# A minibinder for a Vibrio pyridoxamine 5'-phosphate oxidase domain protein

The target, a Vibrio protein containing a pyridoxamine 5'-phosphate oxidase N-terminal domain: MQFDLNDIAKNSVLCWLSTSDLSGQPNVSPKEIFHLVDSNTLLIADIASPQSVTNLRENANVCVCMLDIFRQRGVKLTGKGKYARWRGESVLESERTLVQKAGNFPLKGIITIEISSISSVIAPSYWVKPEQSVEEKVADAMASYGVQPVEDESSKNEIK

The starting binder, 74 residues long: GEIVEIYVKAKGKTKYEVIDMMYDALEDQGVDVDDDVNLNKEFKKLDFDKIPDGTYKAKLEISDNGVTFKSTIN

Modelled complex:
Amino acid sequence: MQFDLNDIAKNSVLCWLSTSDLSGQPNVSPKEIFHLVDSNTLLIADIASPQSVTNLRENANVCVCMLDIFRQRGVKLTGKGKYARWRGESVLESERTLVQKAGNFPLKGIITIEISSISSVIAPSYWVKPEQSVEEKVADAMASYGVQPVEDESSKNEIK
Amino acid sequence: GEIVEIYVKAKGKTKYEVIDMMYDALEDQGVDVDDDVNLNKEFKKLDFDKIPDGTYKAKLEISDNGVTFKSTIN
Repeated sequence: MQFDLNDIAKNSVLCWLSTSDLSGQPNVSPKEIFHLVDSNTLLIADIASPQSVTNLRENANVCVCMLDIFRQRGVKLTGKGKYARWRGESVLESERTLVQKAGNFPLKGIITIEISSISSVIAPSYWVKPEQSVEEKVADAMASYGVQPVEDESSKNEIK
Repeated sequence: GEIVEIYVKAKGKTKYEVIDMMYDALEDQGVDVDDDVNLNKEFKKLDFDKIPDGTYKAKLEISDNGVTFKSTIN
């Protein structure tokens, strides 16, 4: 795999958690607060995830997608998820890290994912247009979202 | 076994929110509900269109074989 898992997790604002019930009815929902502990463990904060949690109580199978939307590359993780209600304290540093990321949001519980497989998810331009630089791919993505990089404040000091 | 009664307010809540609140209420009483597929099945049988805009309650029995759903009174 050509991607750094930690880099993709850092550049992914959201991860997308997929769960299902025993009948196979899928659910997918965005999760903003998560912590990739290592290649074996992902923590996701439950703020308001009743369908995801209900599914996890009977079916531990999960799929998580993380996407760096500007570089148009990401990962798909599969594994087993388990839910535990947050009771206001933790003995694990990884859980403390997730709680810090949650900040003032009312943390209800923690979804712990034991990762069993990791695969790449990349835009077709990486193999269809291999000569296009990553910087050019980012520019295309930013244009599609109607955004541009924040202007450097130092350039304004010479005017006034 | 031990009988446990839980009460949740269903007003303005989705089916999944009510189910989640029922599990929370059980855990608040010290009941271990992890990996209990039978409870999840019973809670999912609720006819959400018929849950009153009020209090939803459930009576459960806790035994060596797990947690058993006894009745629901709307």

The target's site combines a helical stretch, bearing Pro50, Gln51, Thr54, Arg57 and Glu58, with charged strand residues: Asp21, Arg85 and Lys108. Two binder helices lie against it. Every structure and outcome here is a computed estimate, and none has been measured. Each step modifies the template, meaning the best design so far.

## Where the two helices meet the target

What happens when the binder takes phenylalanine in place of Tyr16, valine in place of Ile19 and tyrosine in place of Asp28? It is predicted to bind worse, and no reliable pose emerges. In the template, Tyr16 rests on the target's Pro50, Gln51 and Thr54, Ile19 touches Thr54, and Asp28 pairs with the target's Arg85. Losing a hydroxyl, some bulk or a charge could each matter.

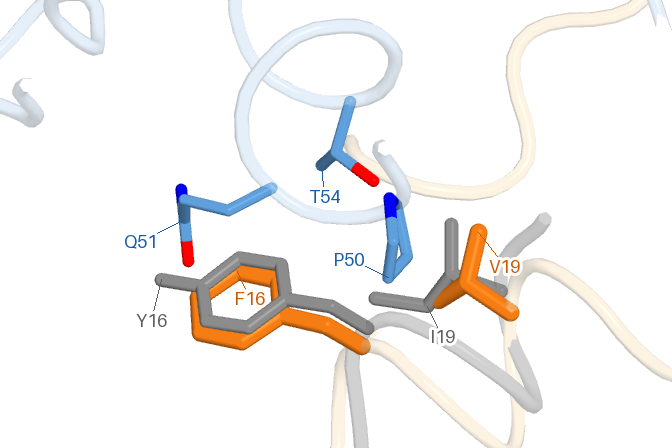
Phenylalanine in place of Tyr16 and valine in place of Ile19 near Pro50, Gln51 and Thr54, with old side chains gray, new ones orange and target residues blue. In every panel, a dashed line is a polar contact in that particular model; the text counts only contacts that most of the models share.

And with leucine in place of Tyr16 and glutamine in place of both Asp24 and Val37? Predicted binding is weaker, with the placement again uncertain. Besides losing a ring, the binder gives up Val37's nonpolar contact with the target's Glu58 and the charge that pairs Asp24 with the target's Lys108.

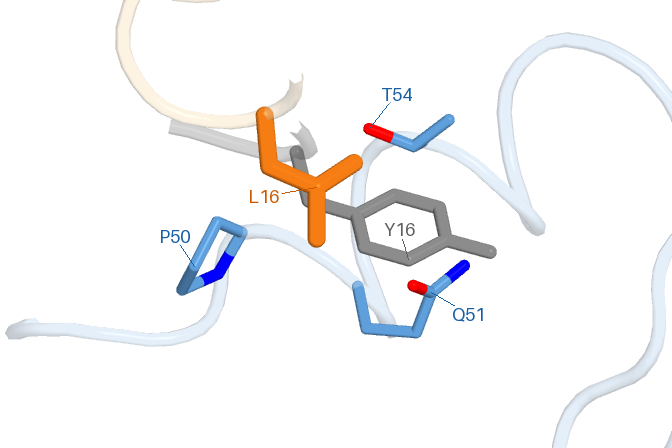
Leucine in place of Tyr16 beside the target's Pro50, Gln51 and Thr54.

What does valine in place of Asn40 do alone, in the binder's second helix? The design ranks far higher and becomes the template. Asparagine hydrogen-bonds to the target's Glu58 and Thr54 backbone, whereas valine simply leans on Glu58. Polar groups must shed water to form such bonds, so a compact nonpolar contact may be the better bargain here.

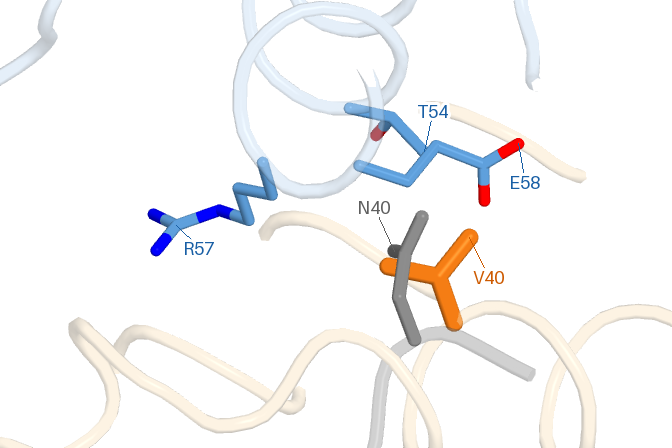
Valine in place of Asn40 near the target's Thr54, Arg57 and Glu58.

Can the first helix take phenylalanine in place of Tyr16, methionine in place of Glu17 and tyrosine in place of Asp24? This is a much poorer predicted binder, without a dependable pose. The template's Tyr16 and Glu17 touch the target's Pro50, and its Asp24 now pairs with both Arg85 and Lys108 on the target. Neutral tyrosine cannot supply those salt bridges.

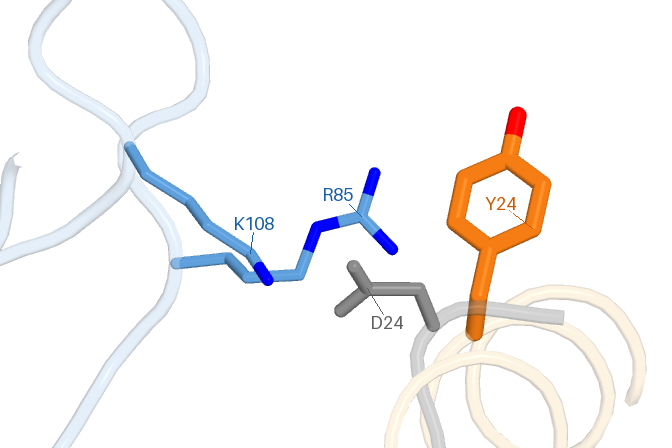
Tyrosine in place of Asp24, laid onto the template's pose by the target's Arg85 and Lys108.

How about alanine in place of Tyr16, glutamine in place of Glu27 and lysine in place of Val40? Predicted binding is far weaker, and the pose is unresolved. Alanine offers little to cover the target's Pro50, glutamine lacks Glu27's charge for the target's Arg85 and Arg87, and lysine replaces the favorable valine.

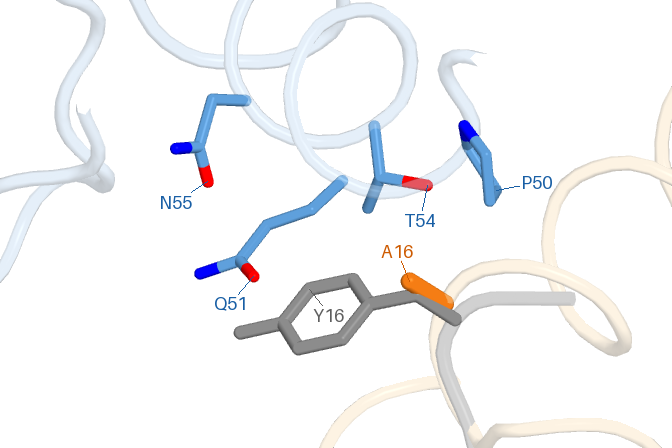
Alanine in place of Tyr16, overlaid on the template's pose near the target's Pro50, Gln51 and Thr54.

Is it different with threonine in place of Tyr16, glutamine in place of Glu27 and arginine in place of Val40? It too ranks far lower, with no trustworthy placement. The same contacts are at stake, and a positive charge that might reach the target's Glu58 does not rescue the combination.

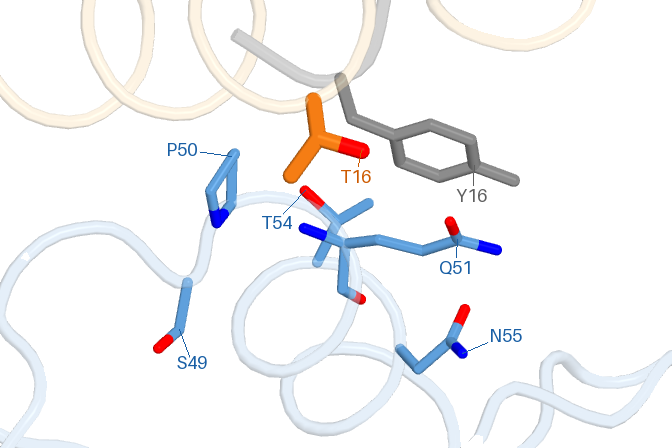
Threonine in place of Tyr16, overlaid on the template's pose near the target's Pro50, Gln51 and Thr54.

What of tryptophan in place of Tyr16, arginine in place of Glu17 and glutamine in place of Tyr23? The binder is predicted to bind much worse and finds no settled pose. Tryptophan may crowd the target's Pro50, arginine brings positive charge near the target's Lys108, and glutamine removes the ring lying against the target's Arg57.

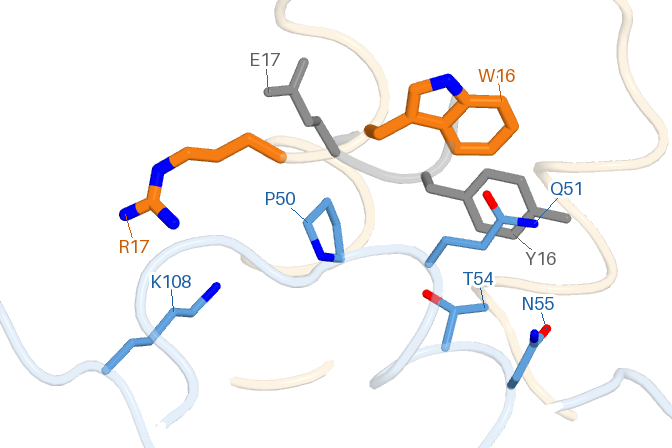
Tryptophan in place of Tyr16 and arginine in place of Glu17, laid onto the template's pose by the target's Pro50, Gln51, Thr54 and Lys108.

Suppose the binder has asparagine in place of Val40, phenylalanine in place of Leu60 and threonine in place of Ser63? It ranks far lower, and its position is uncertain. The template's Leu60 and Ser63 make no steady contact, so undoing valine's packing on the target's Glu58 is the likeliest cause, though effects on the fold remain possible.

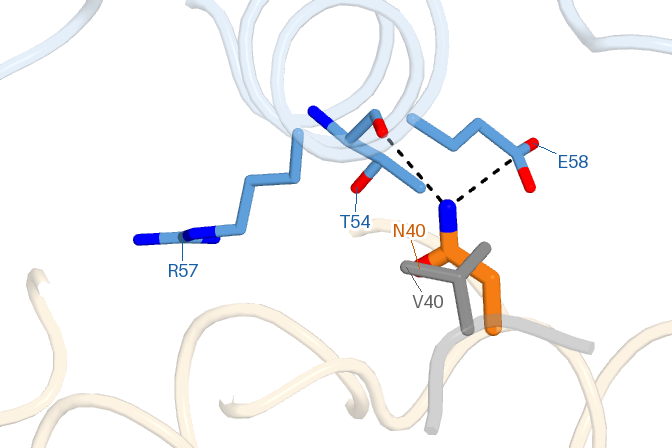
Asparagine in place of Val40 near the target's Thr54, Arg57 and Glu58.

What follows from isoleucine in place of Glu17, phenylalanine in place of Tyr23 and arginine in place of Lys44? Predicted binding is much weaker, with no reliable pose. The template's Lys44 bridges the target's Asp21 and Glu58, and arginine keeps that charge in a different shape. Isoleucine changes the contact with the target's Pro50, while phenylalanine retains a ring. The contacts do not single out a cause.

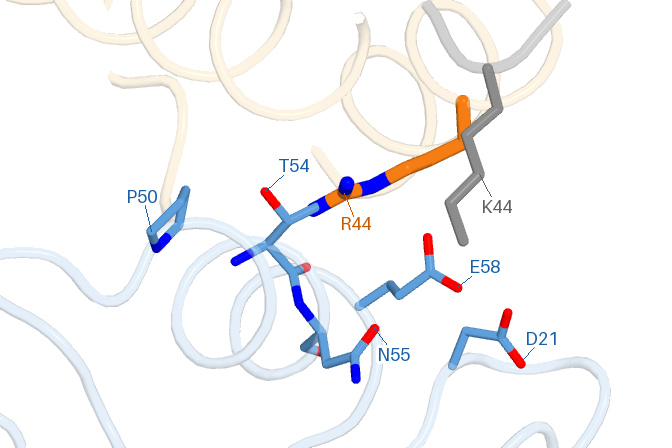
Arginine in place of Lys44, overlaid on the template's pose near the target's Asp21 and Glu58.

## The binder's loop and the target's arginines

How does the binder fare with phenylalanine in place of both Tyr23 and Asp35, and proline in place of Val37? It is a better predicted binder, and all three carry forward. Phe23 stays against the target's Arg57 and Pro37 against Glu58. Asp35 has no steady partner, but Phe35 spreads over the target's Arg57, Glu58 and Asn59. Binder residues Val33 and Asp36 gain backbone hydrogen bonds with that arginine, and Glu27 switches to it from the target's Arg87, while Glu17 leaves the target's Pro50. New packing and a stiffer helix start may together seat the loop.

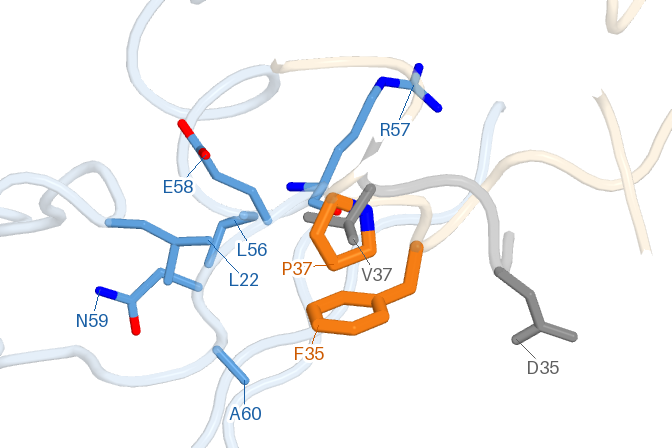
Proline in place of Val37 and phenylalanine in place of Asp35 by the target's Arg57, Glu58 and Asn59.

What about glutamine in place of Phe23, tryptophan in place of Asp24 and arginine in place of Glu27? The design ranks far lower and cannot be placed with confidence. A ring and two acids that serve the target's Arg57, Arg85 and Lys108 disappear, and the incoming arginine probably faces repulsion.

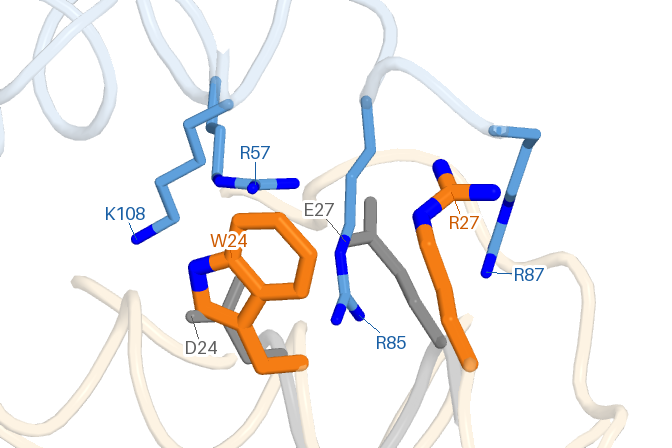
Tryptophan in place of Asp24 and arginine in place of Glu27, laid onto the template's pose by the target's Arg57, Arg85, Arg87 and Lys108.

Does it matter if the binder has glutamate in place of both Asp34 and Asp36, and valine in place of Ile62? Predicted binding is stronger, making this the template. Asp34 only grazes the target, whereas the longer Glu34 rests on the target's Lys82. Binder residue 36 keeps its backbone bond with the target's Arg57, residue 62 stays off the interface, and Asp28 gains a salt bridge to the target's Arg87. Extra reach may help, though no replacement is tested alone.

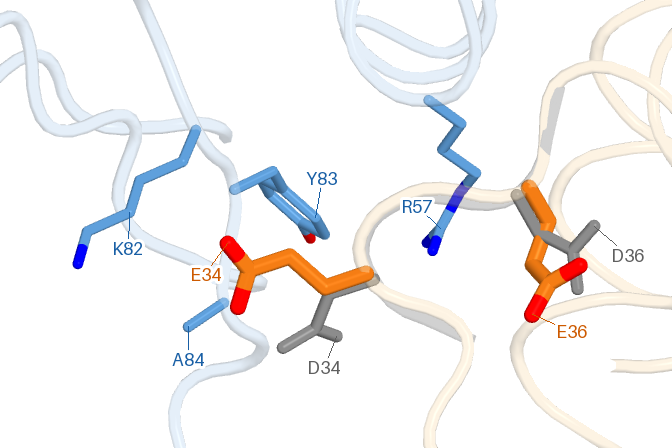
Glutamate in place of Asp34 and Asp36 near the target's Arg57, Lys82, Tyr83 and Ala84.

And glutamine in place of Tyr7, aspartate in place of Glu27 and tyrosine in place of Phe48? This binder is predicted to bind better and takes over as template. Glu27 by now pairs only with the target's Arg85, while Asp27 also engages Arg87. The binder's Ile19 regains the target's Thr54. The shorter acid may fit better, although binder residues 7 and 48, which lack steady contacts, could contribute indirectly.

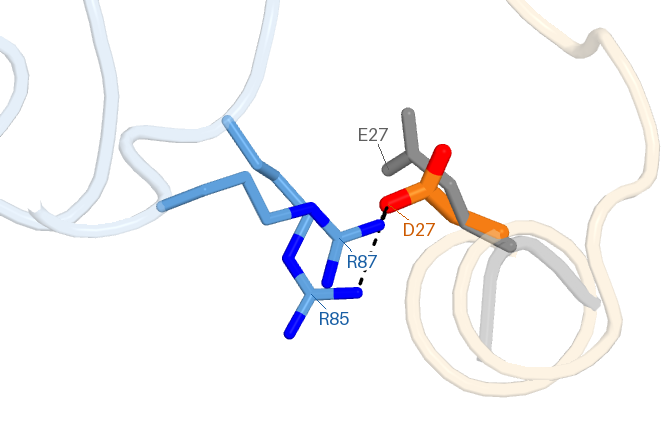
Aspartate in place of Glu27 beside the target's Arg85 and Arg87.

What does methionine in place of Phe23 do by itself? It ranks lower. Methionine still touches the target's Arg57, and the binder's Val40 even gains contact with the target's Thr54. A flat ring probably suits arginine's broad, charged end better than a flexible chain does.

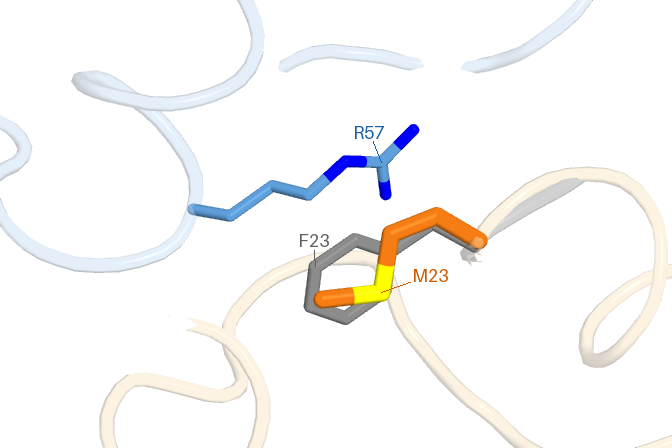
Methionine in place of Phe23 against the target's Arg57.

What if the binder carries glutamate in place of both Asp28 and Val33, and aspartate in place of Phe35? It is a far poorer predicted binder. None of these acids finds a steady partner, so Asp28's salt bridges, Val33's backbone bond and Phe35's packing all vanish. The binder's Ile19 loses the target's Thr54, and Asp24 loses its packing and backbone bond with the target's Arg85. New contacts, including one from Glu36 to the target's Arg57, do not compensate. Negative charge apparently needs precise placement.

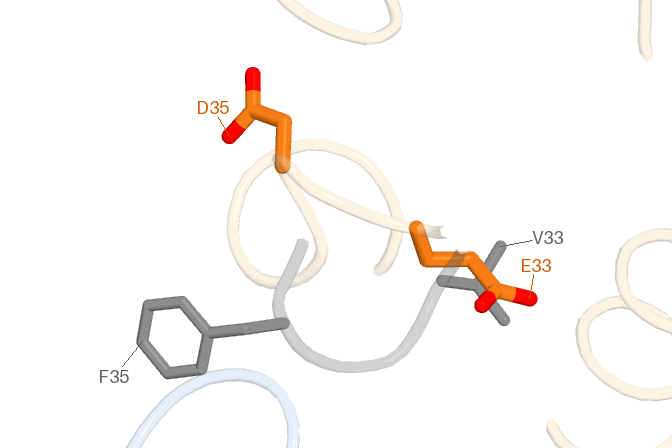
Aspartate in place of Phe35 and glutamate in place of Val33, with the old binder laid onto the new pose and no target residue close enough to draw.

What comes of valine in place of Ile19, with glutamine in place of both Phe23 and Glu36? Predicted binding is far weaker, and the pose is doubtful. Valine has less reach toward the target's Thr54, and the ring on the target's Arg57 is gone. Glutamine could in principle keep Glu36's backbone bond, but drops its charge.

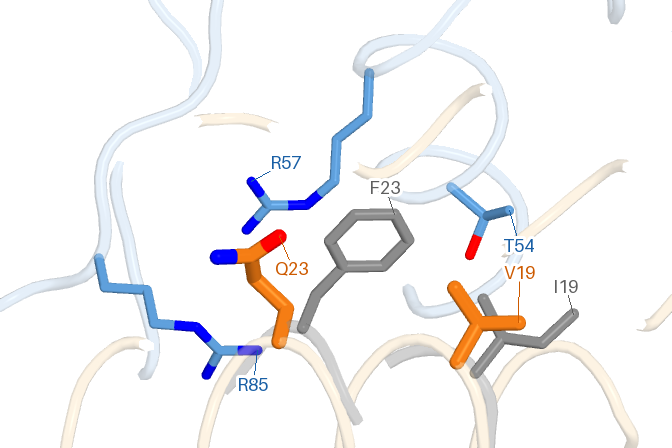
Glutamine in place of Phe23 and valine in place of Ile19 near the target's Thr54, Arg57 and Arg85.

How do glutamate in place of Phe23, arginine in place of Glu34 and serine in place of Pro37 perform? The design ranks much lower, with no convincing placement. The binder again loses its ring at position 23, puts positive charge by the target's Lys82, and gives up the rigid proline against the target's Glu58.

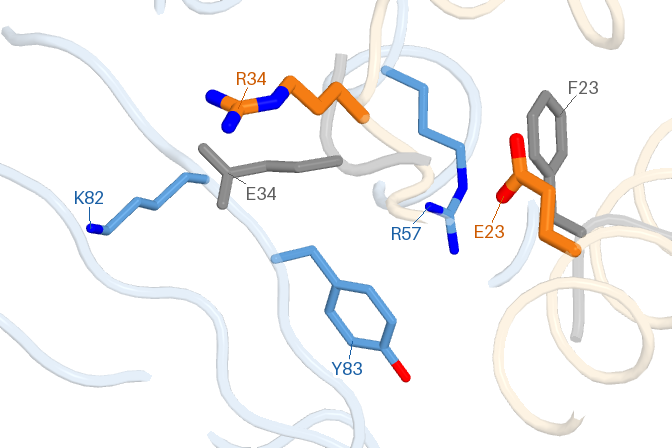
Arginine in place of Glu34 and glutamate in place of Phe23, laid onto the template's pose by the target's Arg57, Lys82 and Tyr83.

## The whole interface

The best design overall is the template that introduces Gln7, Asp27 and Tyr48. It ranks far above the start, and its interface is modelled with confidence.

Its sequence: GEIVEIQVKAKGKTKYEVIDMMFDALDDQGVDVEFEPNLVKEFKKLDYDKIPDGTYKAKLEVSDNGVTFKSTIN

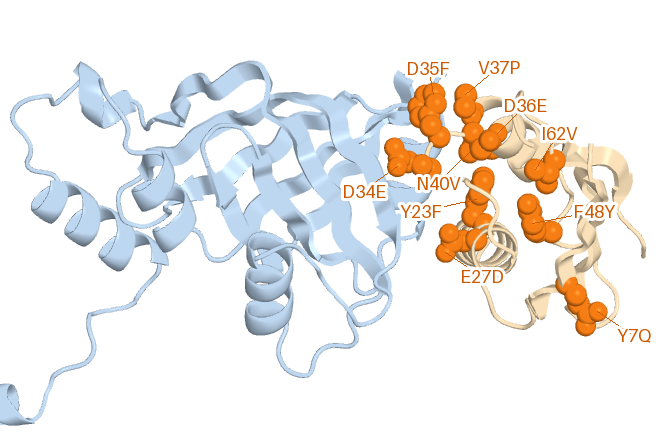
The final complex, with the target pale blue, the binder pale orange and side chains that differ from the start as orange spheres.

The predictions favor nonpolar cover for the target's Arg57 and Glu58, supplied by the binder's Phe23, Phe35, Pro37 and Val40, with loop backbone bonds from residues 33 and 36. The firmest evidence is for valine over asparagine at 40 and an aromatic ring over methionine at 23.

They also favor binder aspartates at 20, 24, 27 and 28 facing the target's Lys108, Arg85 and Arg87, Glu34 beside the target's Lys82, and Lys44 opposite the target's Asp21 and Glu58. The binder's Tyr16 and Ile19 cover the target's patch around Pro50 and Thr54. Every variant replacing either ranks lower, though always alongside other replacements.

On these predictions, avoid polar side chains at binder positions 35 and 40, losing the ring at 23, and neutralizing or reversing the acids that face the target's basic residues.